Scientist: A tryptophan on a helix marks this site on a BrnT family toxin from Alphaproteobacteria, alongside several strands and a loop. The binder is a nanobody.

The target sequence is MSDFDPAKDAINCAKHGISLARWVDIDMQVTLKDKRRDYGEDRYRAYGYIDGLPYCLVFADRNGKVRPISLRRAHMKEIRRHVT

The starting nanobody is QLQLVESGGGLVQAGGSMRLSCAASGQDLIASFGWHRQAPGKQRELVAKIGIRKPSYDDSVKGRFTISRDNTKNTVYLQMNSLKVEDTAVYYCAARALLNLGRTYWGQGTQVTVSS

Structure prediction before any mutation:
């Protein structure tokens, strides 16, 4: 399904307390193009649930494959803002 | 445009098994597939859903039905075991594309008839 950078997984675990590998467990509710910065590539932000808890996945589309970049806990209101 | 084509329906005796397939075209990545069913005079109901990896099931089919997906063929399957007469319905494949989660695409439906 996807490749992800082991160095980014280590950073994500240290920073957010969850492995990037858990991205496959997210029940995605909404996907937005991530325009918060100029990343030099198209990046996307998906909000959804893992084990009933809200998360945010940032990813890039690399040749039709998901490249996860970060996975973090989200506040419920972040999901509500985009799912209404 | 994402197009979905179901196959595998038909007539089966109660207690029997049947496997439905649904092939998706036009998209590189499907965020989720679902199987829904609609019996005559009833509302369409979700039977099973699978995200990137994780499946979930309606309580009425847990332990009897298994949803799976093959991403190399962009295809979702529903293995139906221990079929009951009340499983009789038109079964519909649904899919949501990763970059357009607000839209659900539907197949044409395939009839499943379980005889006693």
């Amino acid at each position: 399904m996807s490749d992800f950078d082991p160095a980014k997984d280590a950073i994500n675990c240290a920073k957010h307390g969850i492995s990037l590998a858990r991205w496959v467990d997210i029940d995605m509710q909404v996907t937005l193009k991530d325009k918060r910065r100029d990343y030099g590539e198209d990046r996307y932000r998906a909000y959804g649930y893992i084990d009933g808890l809200p998360y945010c996945l940032v990813f890039a589309d690399r040749n039709g494959k998901v490249r996860p970049i970060s996975l973090r806990r989200a506040h419920m209101k972040e999901i509500r803002r985009h799912v209404t | 445009q994402l197009q979905l084509v179901e196959s595998g329906g038909g007539l089966v005796q109660a207690g029997g098994s049947m496997r439905l397939s649904c092939a998706a075209s036009g998209q590189d990545l499907i965020a989720s597939f679902g199987w829904h069913r609609q019996a005559p005079g009833k509302q369409r109901e979700l039977v099973a859903k699978i995200g990137i990896r994780k499946p979930s099931y309606d309580d009425s089919v847990k332990g009897r039905f298994t949803i799976s997906r093959d991403n190399t063929k962009n295809t979702v399957y529903l293995q139906m075991n221990s079929l009951k007469v009340e499983d009789t319905a038109v079964y519909y494949c649904a899919a949501r594309a990763l970059l357009n989660l607000g839209r659900t695409y539907w197949g044409q439906g395939t009839q499943v008839t379980v005889s006693s």

How do the two fit together?

Colleague: Every structure and every change in binding here is a prediction, with no measurement behind it. Numbering runs sequentially along each chain and follows no antibody scheme. In the nanobody's CDR1, Leu29 rests on the target's Val66. In CDR2, Ile52 lies against the target's helical Trp23 and Val24, while Arg53 touches Val24 and forms a salt bridge with Asp25. CDR3 lays leucines on the target's strands: Leu98 on Met28 and Phe59, with a backbone hydrogen bond to Thr31; Leu99 on Tyr44 and Phe59; and Leu101 on Met28, Gln29 and Val30.

Scientist: Call the best design at any point the parent. What does the substitution L101R do in CDR3?

Colleague: That mutant ranks lower than the parent. Leucine covers the target's Met28, Gln29 and Val30, whereas the arginine version cannot be placed reliably. A charged group is probably a poor match for this largely nonpolar stretch.

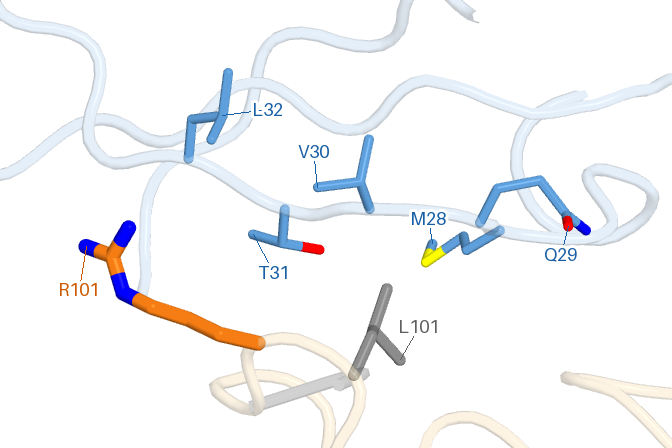
L101R laid onto the parent's pose, with the old side chain gray, the new one orange and the target's Met28 through Leu32 blue. The close-ups each come from a single predicted structure, whose polar contacts are dashed; the description keeps to bonds found in a majority of the models.

Scientist: What about I52M+R96I, which changes both CDR2 and CDR3?

Colleague: It ranks lower too. Ile52 sits on the target's Trp23 and Val24, while Arg96 only grazes Met28 and Gln29. Flexible methionine may fit the helix less snugly, but the mutant has no trustworthy pose, and either substitution could be responsible.

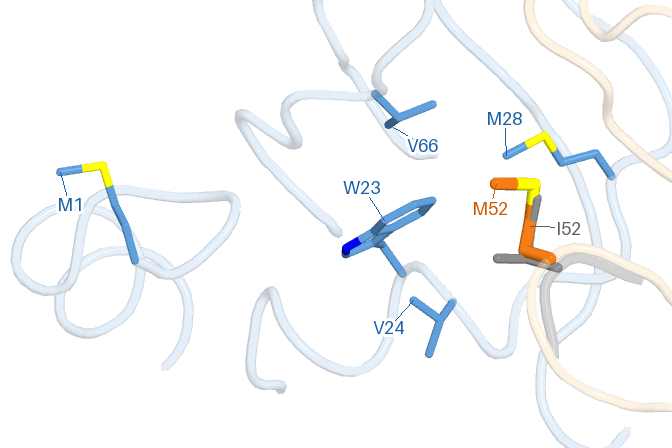
I52M beside the target's Trp23, Val24, Met28 and Val66.

Scientist: And a small polar side chain, L101S?

Colleague: Serine ranks lower. Its position on the target is uncertain, but it has little carbon surface to replace leucine's against Met28, Gln29 and Val30. Together with arginine, it suggests that this position needs nonpolar bulk.

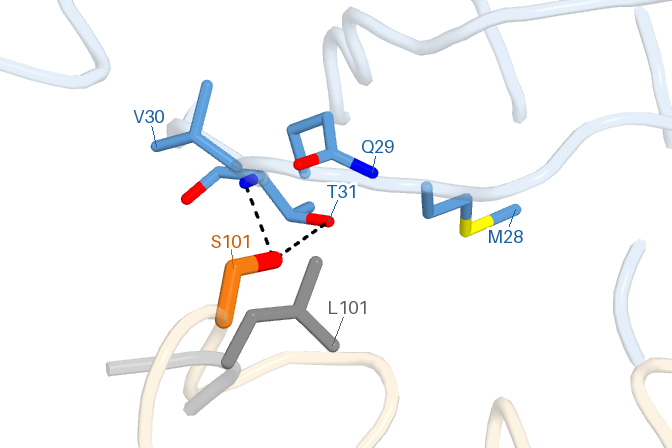
L101S with the target's Met28, Gln29, Val30 and Thr31.

Scientist: How does D28L in CDR1 fare?

Colleague: It ranks about the same, so the starting design remains the parent. Neither the nanobody's Asp28 nor its replacement keeps a stable contact with the target. An added hydrophobic side chain presumably offers little when it has nothing to lie against.

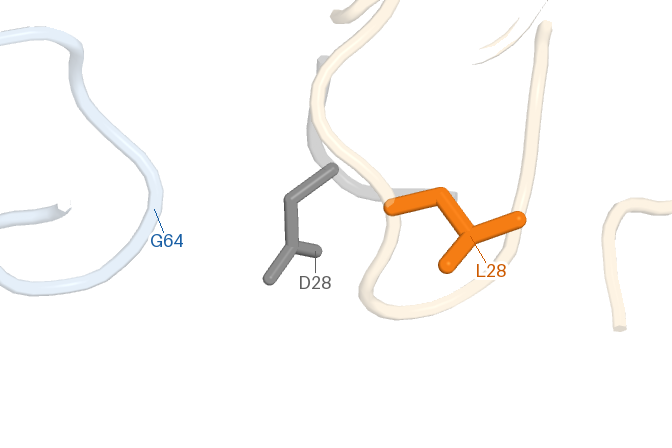
D28L shown with the target's Gly64.

Scientist: Suppose we take D28S+K54L, in CDR1 and CDR2.

Colleague: The pair ranks higher and becomes the parent. The nanobody's Ser28, like the aspartate, has no lasting contact. Lys54 only brushes the target's Val24 and Asp51, whereas Leu54 settles against Asp25, which has carbon atoms to pack against despite its charge. That new packing is a plausible explanation, though the two substitutions come together and neither can take sole credit.

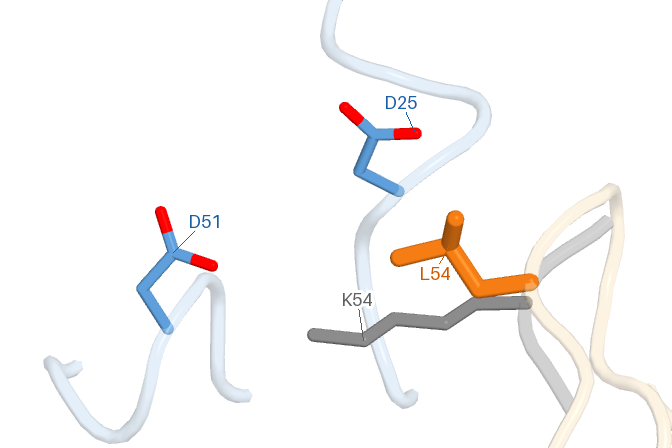
K54L near the target's Asp25 and Asp51.

Scientist: From that parent, what happens with L29I+L54F?

Colleague: This mutant ranks lower. In the current parent, Leu29 lies on the target's Gly64 and Lys65, and isoleucine shifts to Gly64 and Val66. Phe54 meets the target's Asp25 just as Leu54 does. Both positions stay engaged, so the contacts don't clearly explain the drop.

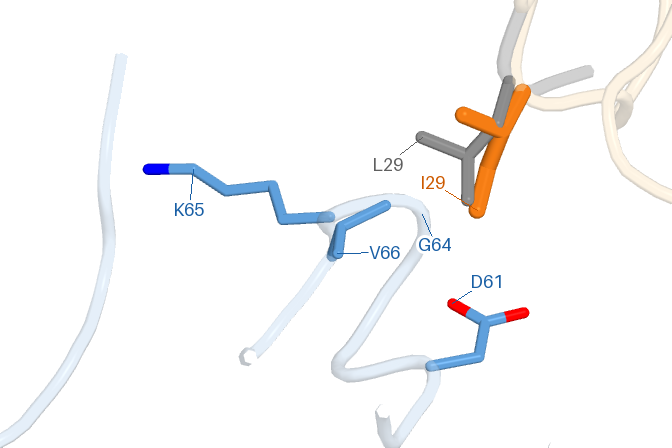
L29I with the target's Asp61, Gly64, Lys65 and Val66.

Scientist: And two neighbours in CDR2, R53N+L54Y?

Colleague: Together they rank lower. The parent's Arg53 lies against the target's Val24, shares a backbone hydrogen bond with it and pairs with Asp25, which Leu54 also touches. No dependable arrangement emerges for the mutant. Neutral asparagine cannot form the salt bridge, which is a likely cost, but the bulkier tyrosine may contribute as well.

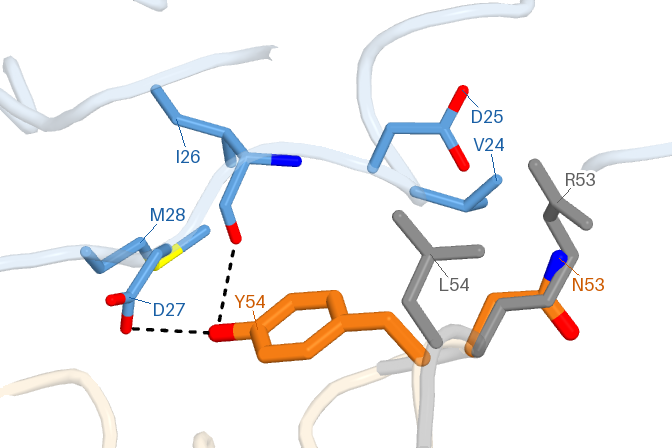
R53N+L54Y alongside the target's Val24 through Met28.

Scientist: Where does R96W+L101V, both in CDR3, land?

Colleague: Lower than the parent. Val101 reaches only the target's Val30, giving up leucine's contacts with Met28 and Gln29. Trp96 finds no steady partner in place of arginine's glancing touch on those same residues. The shorter reach of valine fits the idea that position 101 needs bulk, although this pair doesn't isolate it.

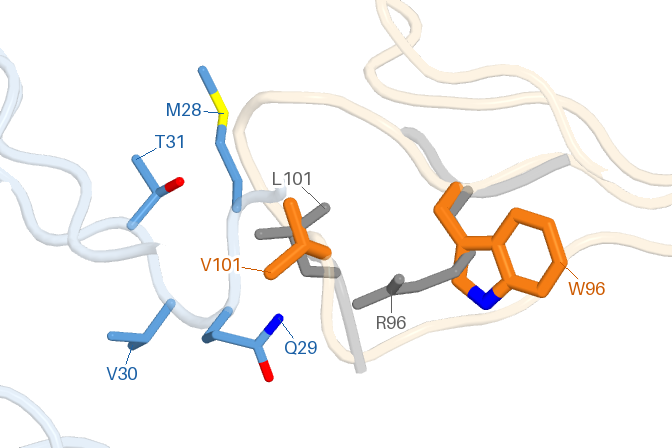
R96W+L101V with the target's Met28, Gln29, Val30 and Thr31.

Scientist: What comes of L29D+R96Y?

Colleague: It ranks far lower. Leu29 covers the target's Gly64 and Lys65 in the parent, and Arg96 is marginal, while the mutant's placement is too uncertain to read. Burying an aspartate means stripping water from a charge, so I suspect position 29, but I can't exclude an effect of the tyrosine.

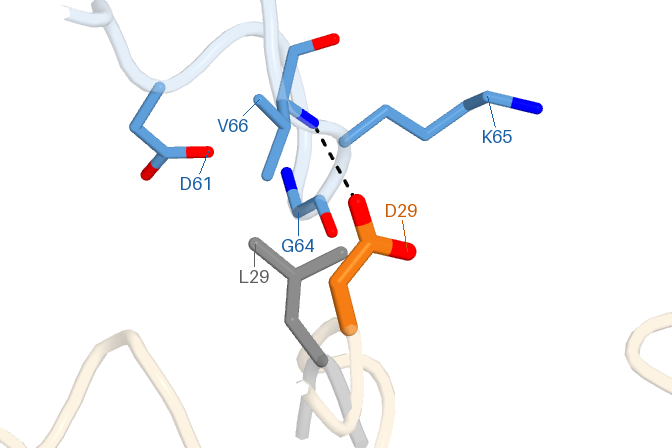
L29D beside the target's Asp61, Gly64, Lys65 and Val66.

Scientist: How about L54E on its own?

Colleague: Glutamate ranks lower. It replaces a leucine that rests on the target's Asp25, so it would bring two negative charges close together. Repulsion is a reasonable inference, though there is no reliable pose to show it.

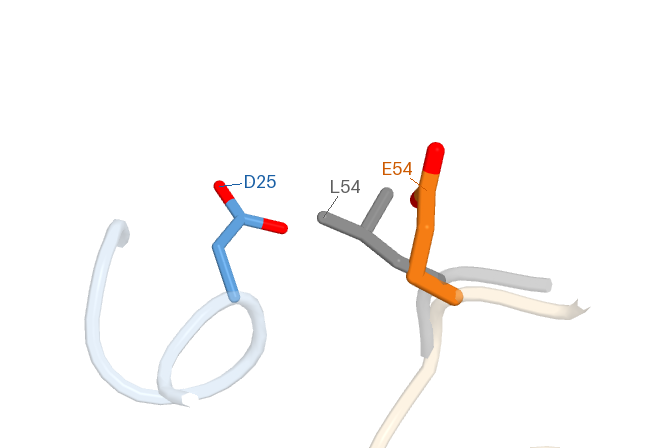
L54E and the target's Asp25.

Scientist: What does swapping isomers in CDR3 do, with L98I?

Colleague: That ranks higher, and Ile98 joins Ser28 and Leu54 in the parent. Both isomers lie on the target's Met28 and Phe59 and make the backbone hydrogen bond to Thr31, so the contacts alone don't account for the gain. Isoleucine branches closer to the backbone, which might steady the loop or improve the fit.

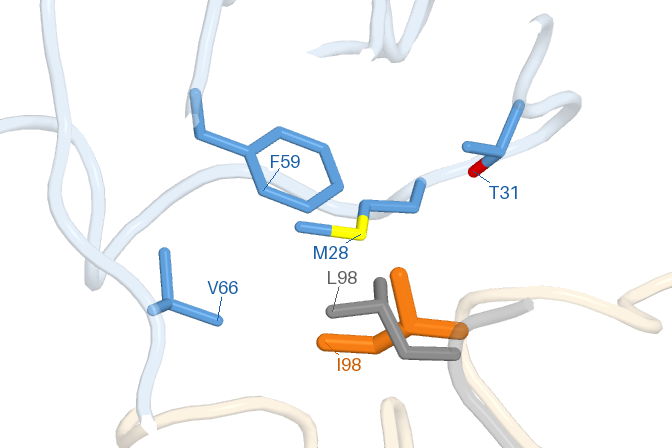
L98I among the target's Met28, Thr31, Phe59 and Val66.

Scientist: Back in CDR1, what about L29V?

Colleague: The valine mutant ranks lower. In this parent, Leu29 spans the target's Asp61, Gly64, Lys65 and Val66. Valine, a carbon shorter, keeps only Gly64 and Val66, and probably fills the space beside this loop less well.

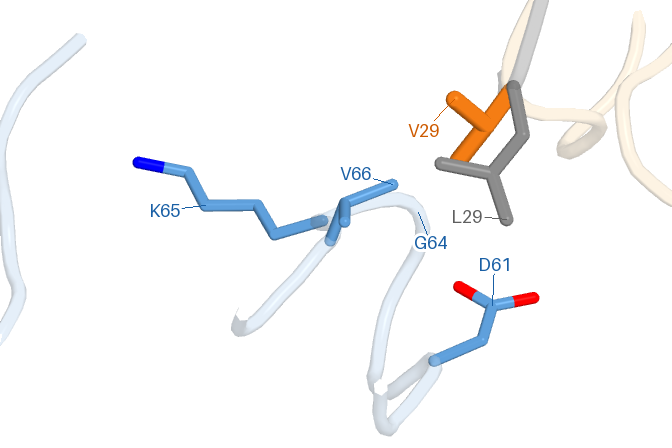
L29V near the target's Asp61, Gly64, Lys65 and Val66.

Scientist: And L29F at the same position?

Colleague: Phenylalanine ranks higher and is carried forward. It touches the target's Gly64 and Val66, just as valine does, but contacts also appear elsewhere. The nanobody's Gln27 forms a hydrogen bond with Gly64, backbone to backbone, while Ile98 reaches Val66 and Leu99 reaches Asp61. The broad ring seems to help seat CDR1 and CDR3 together.

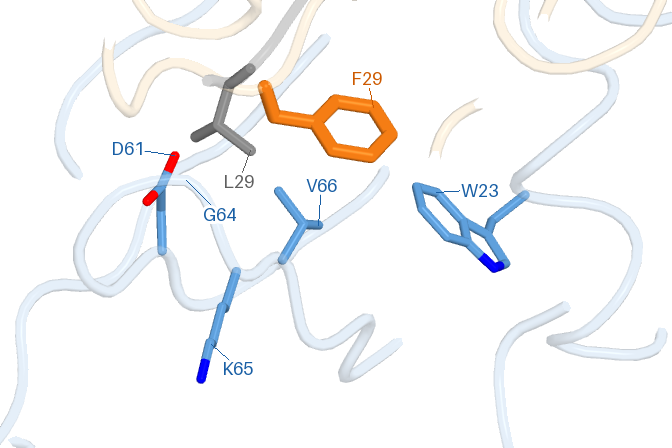
L29F with the target's Trp23, Asp61, Gly64, Lys65 and Val66.

Scientist: What if that ring becomes an arginine, F29R?

Colleague: Then the design ranks far lower. Arg29 touches the target's Gly64 and hydrogen-bonds to its backbone, but loses Val66. The contacts that Gln27, Ile98 and Leu99 gain with phenylalanine disappear too. A new hydrogen bond apparently cannot make up for that wider fit.

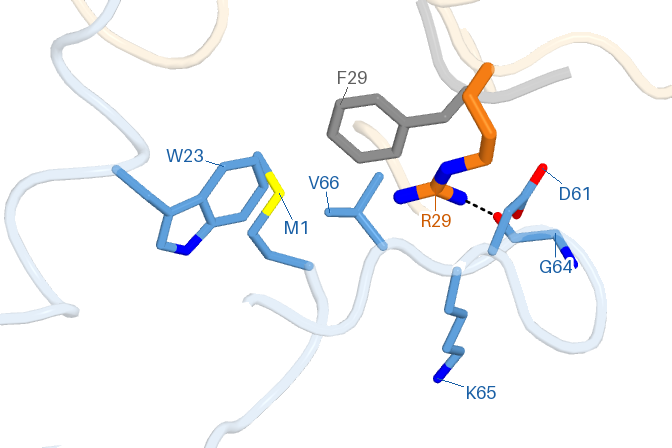
F29R shown with the target's Trp23, Asp61, Gly64 and Val66.

Scientist: How does F29I+I98L compare with the parent?

Colleague: It also ranks far lower. Ile29 lies on the target's Gly64, Lys65 and Val66. Leu98 keeps Met28, Phe59 and the bond to Thr31, but lets go of Val66. Elsewhere, the nanobody's Gln27 loses its bond to Gly64, and Leu99 parts from Asp61. Both substitutions remove residues that rank higher when introduced singly, so both may contribute, in shares we can't separate.

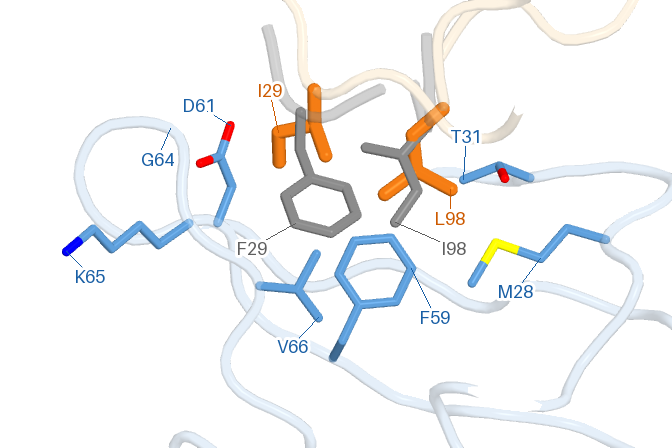
F29I+I98L with the target's Met28, Thr31, Phe59, Gly64, Lys65 and Val66.

Scientist: What does a ring do in CDR3, with L99F?

Colleague: That substitution ranks far lower. Leu99 nestles against the target's Tyr44, Phe59 and Asp61, while Phe99 leaves them and merely skims Thr31. The nanobody's Phe29 also comes off Gly64, and Ile98 off Val66. The ring is probably too large or too rigid for leucine's place and disturbs the surrounding interface.

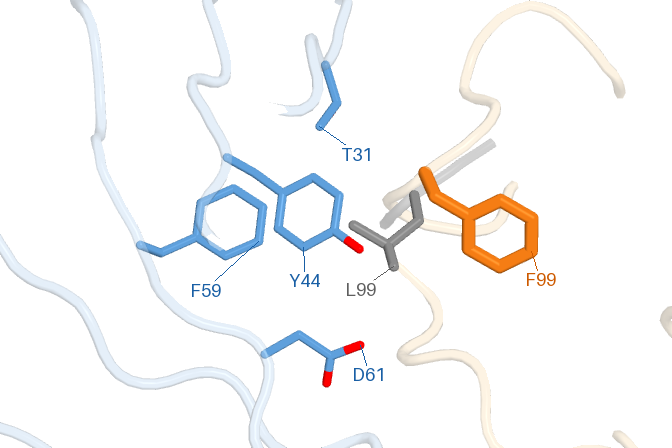
L99F beside the target's Thr31, Tyr44, Phe59 and Asp61.

Scientist: Which design ranks highest overall?

Colleague: The one carrying D28S+L29F+K54L+L98I. It ranks far higher than the starting nanobody, and its interface is predicted with moderate confidence.

Its sequence is QLQLVESGGGLVQAGGSMRLSCAASGQSFIASFGWHRQAPGKQRELVAKIGIRLPSYDDSVKGRFTISRDNTKNTVYLQMNSLKVEDTAVYYCAARAILNLGRTYWGQGTQVTVSS

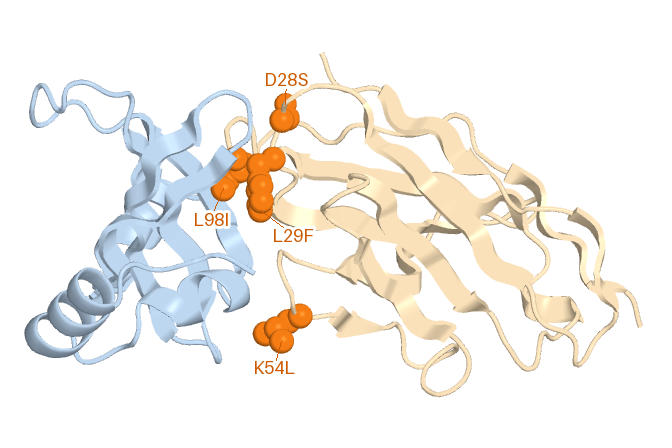
The whole final complex, with the target pale blue, the nanobody pale orange and the side chains of D28S+L29F+K54L+L98I as orange spheres.

Scientist: So what does this target want from a binder?

Colleague: The predictions favor closely fitted aliphatic side chains from CDR3 on the target's strands. Ile98 covers Met28, Phe59 and Val66 and makes a backbone hydrogen bond to Thr31. Leu99 meets Tyr44, Phe59 and Asp61, and Leu101 stretches from Met28 to Val30.

In CDR1, they favor an aromatic Phe29 against the target's Gly64 and Val66, with Gln27 resting on Asn63 and bonded to the backbone of Gly64. On the target's helix, the favored design keeps Ile52 against Trp23 and Val24, with positively charged Arg53 and nonpolar Leu54 at Asp25. The evidence for Ile52 and Arg53 is less direct, since each changes only as part of a pair. The nanobody's positions 28 and 96 make little contact, though every pair that replaces Arg96 ranks lower.

For predicted binding, avoid a charged or small side chain at the nanobody's positions 29 and 101, an acid at 54 and a bulky ring at 99. Match the shape to each spot, because the same change from leucine to phenylalanine ranks higher at 29 and far lower at 99.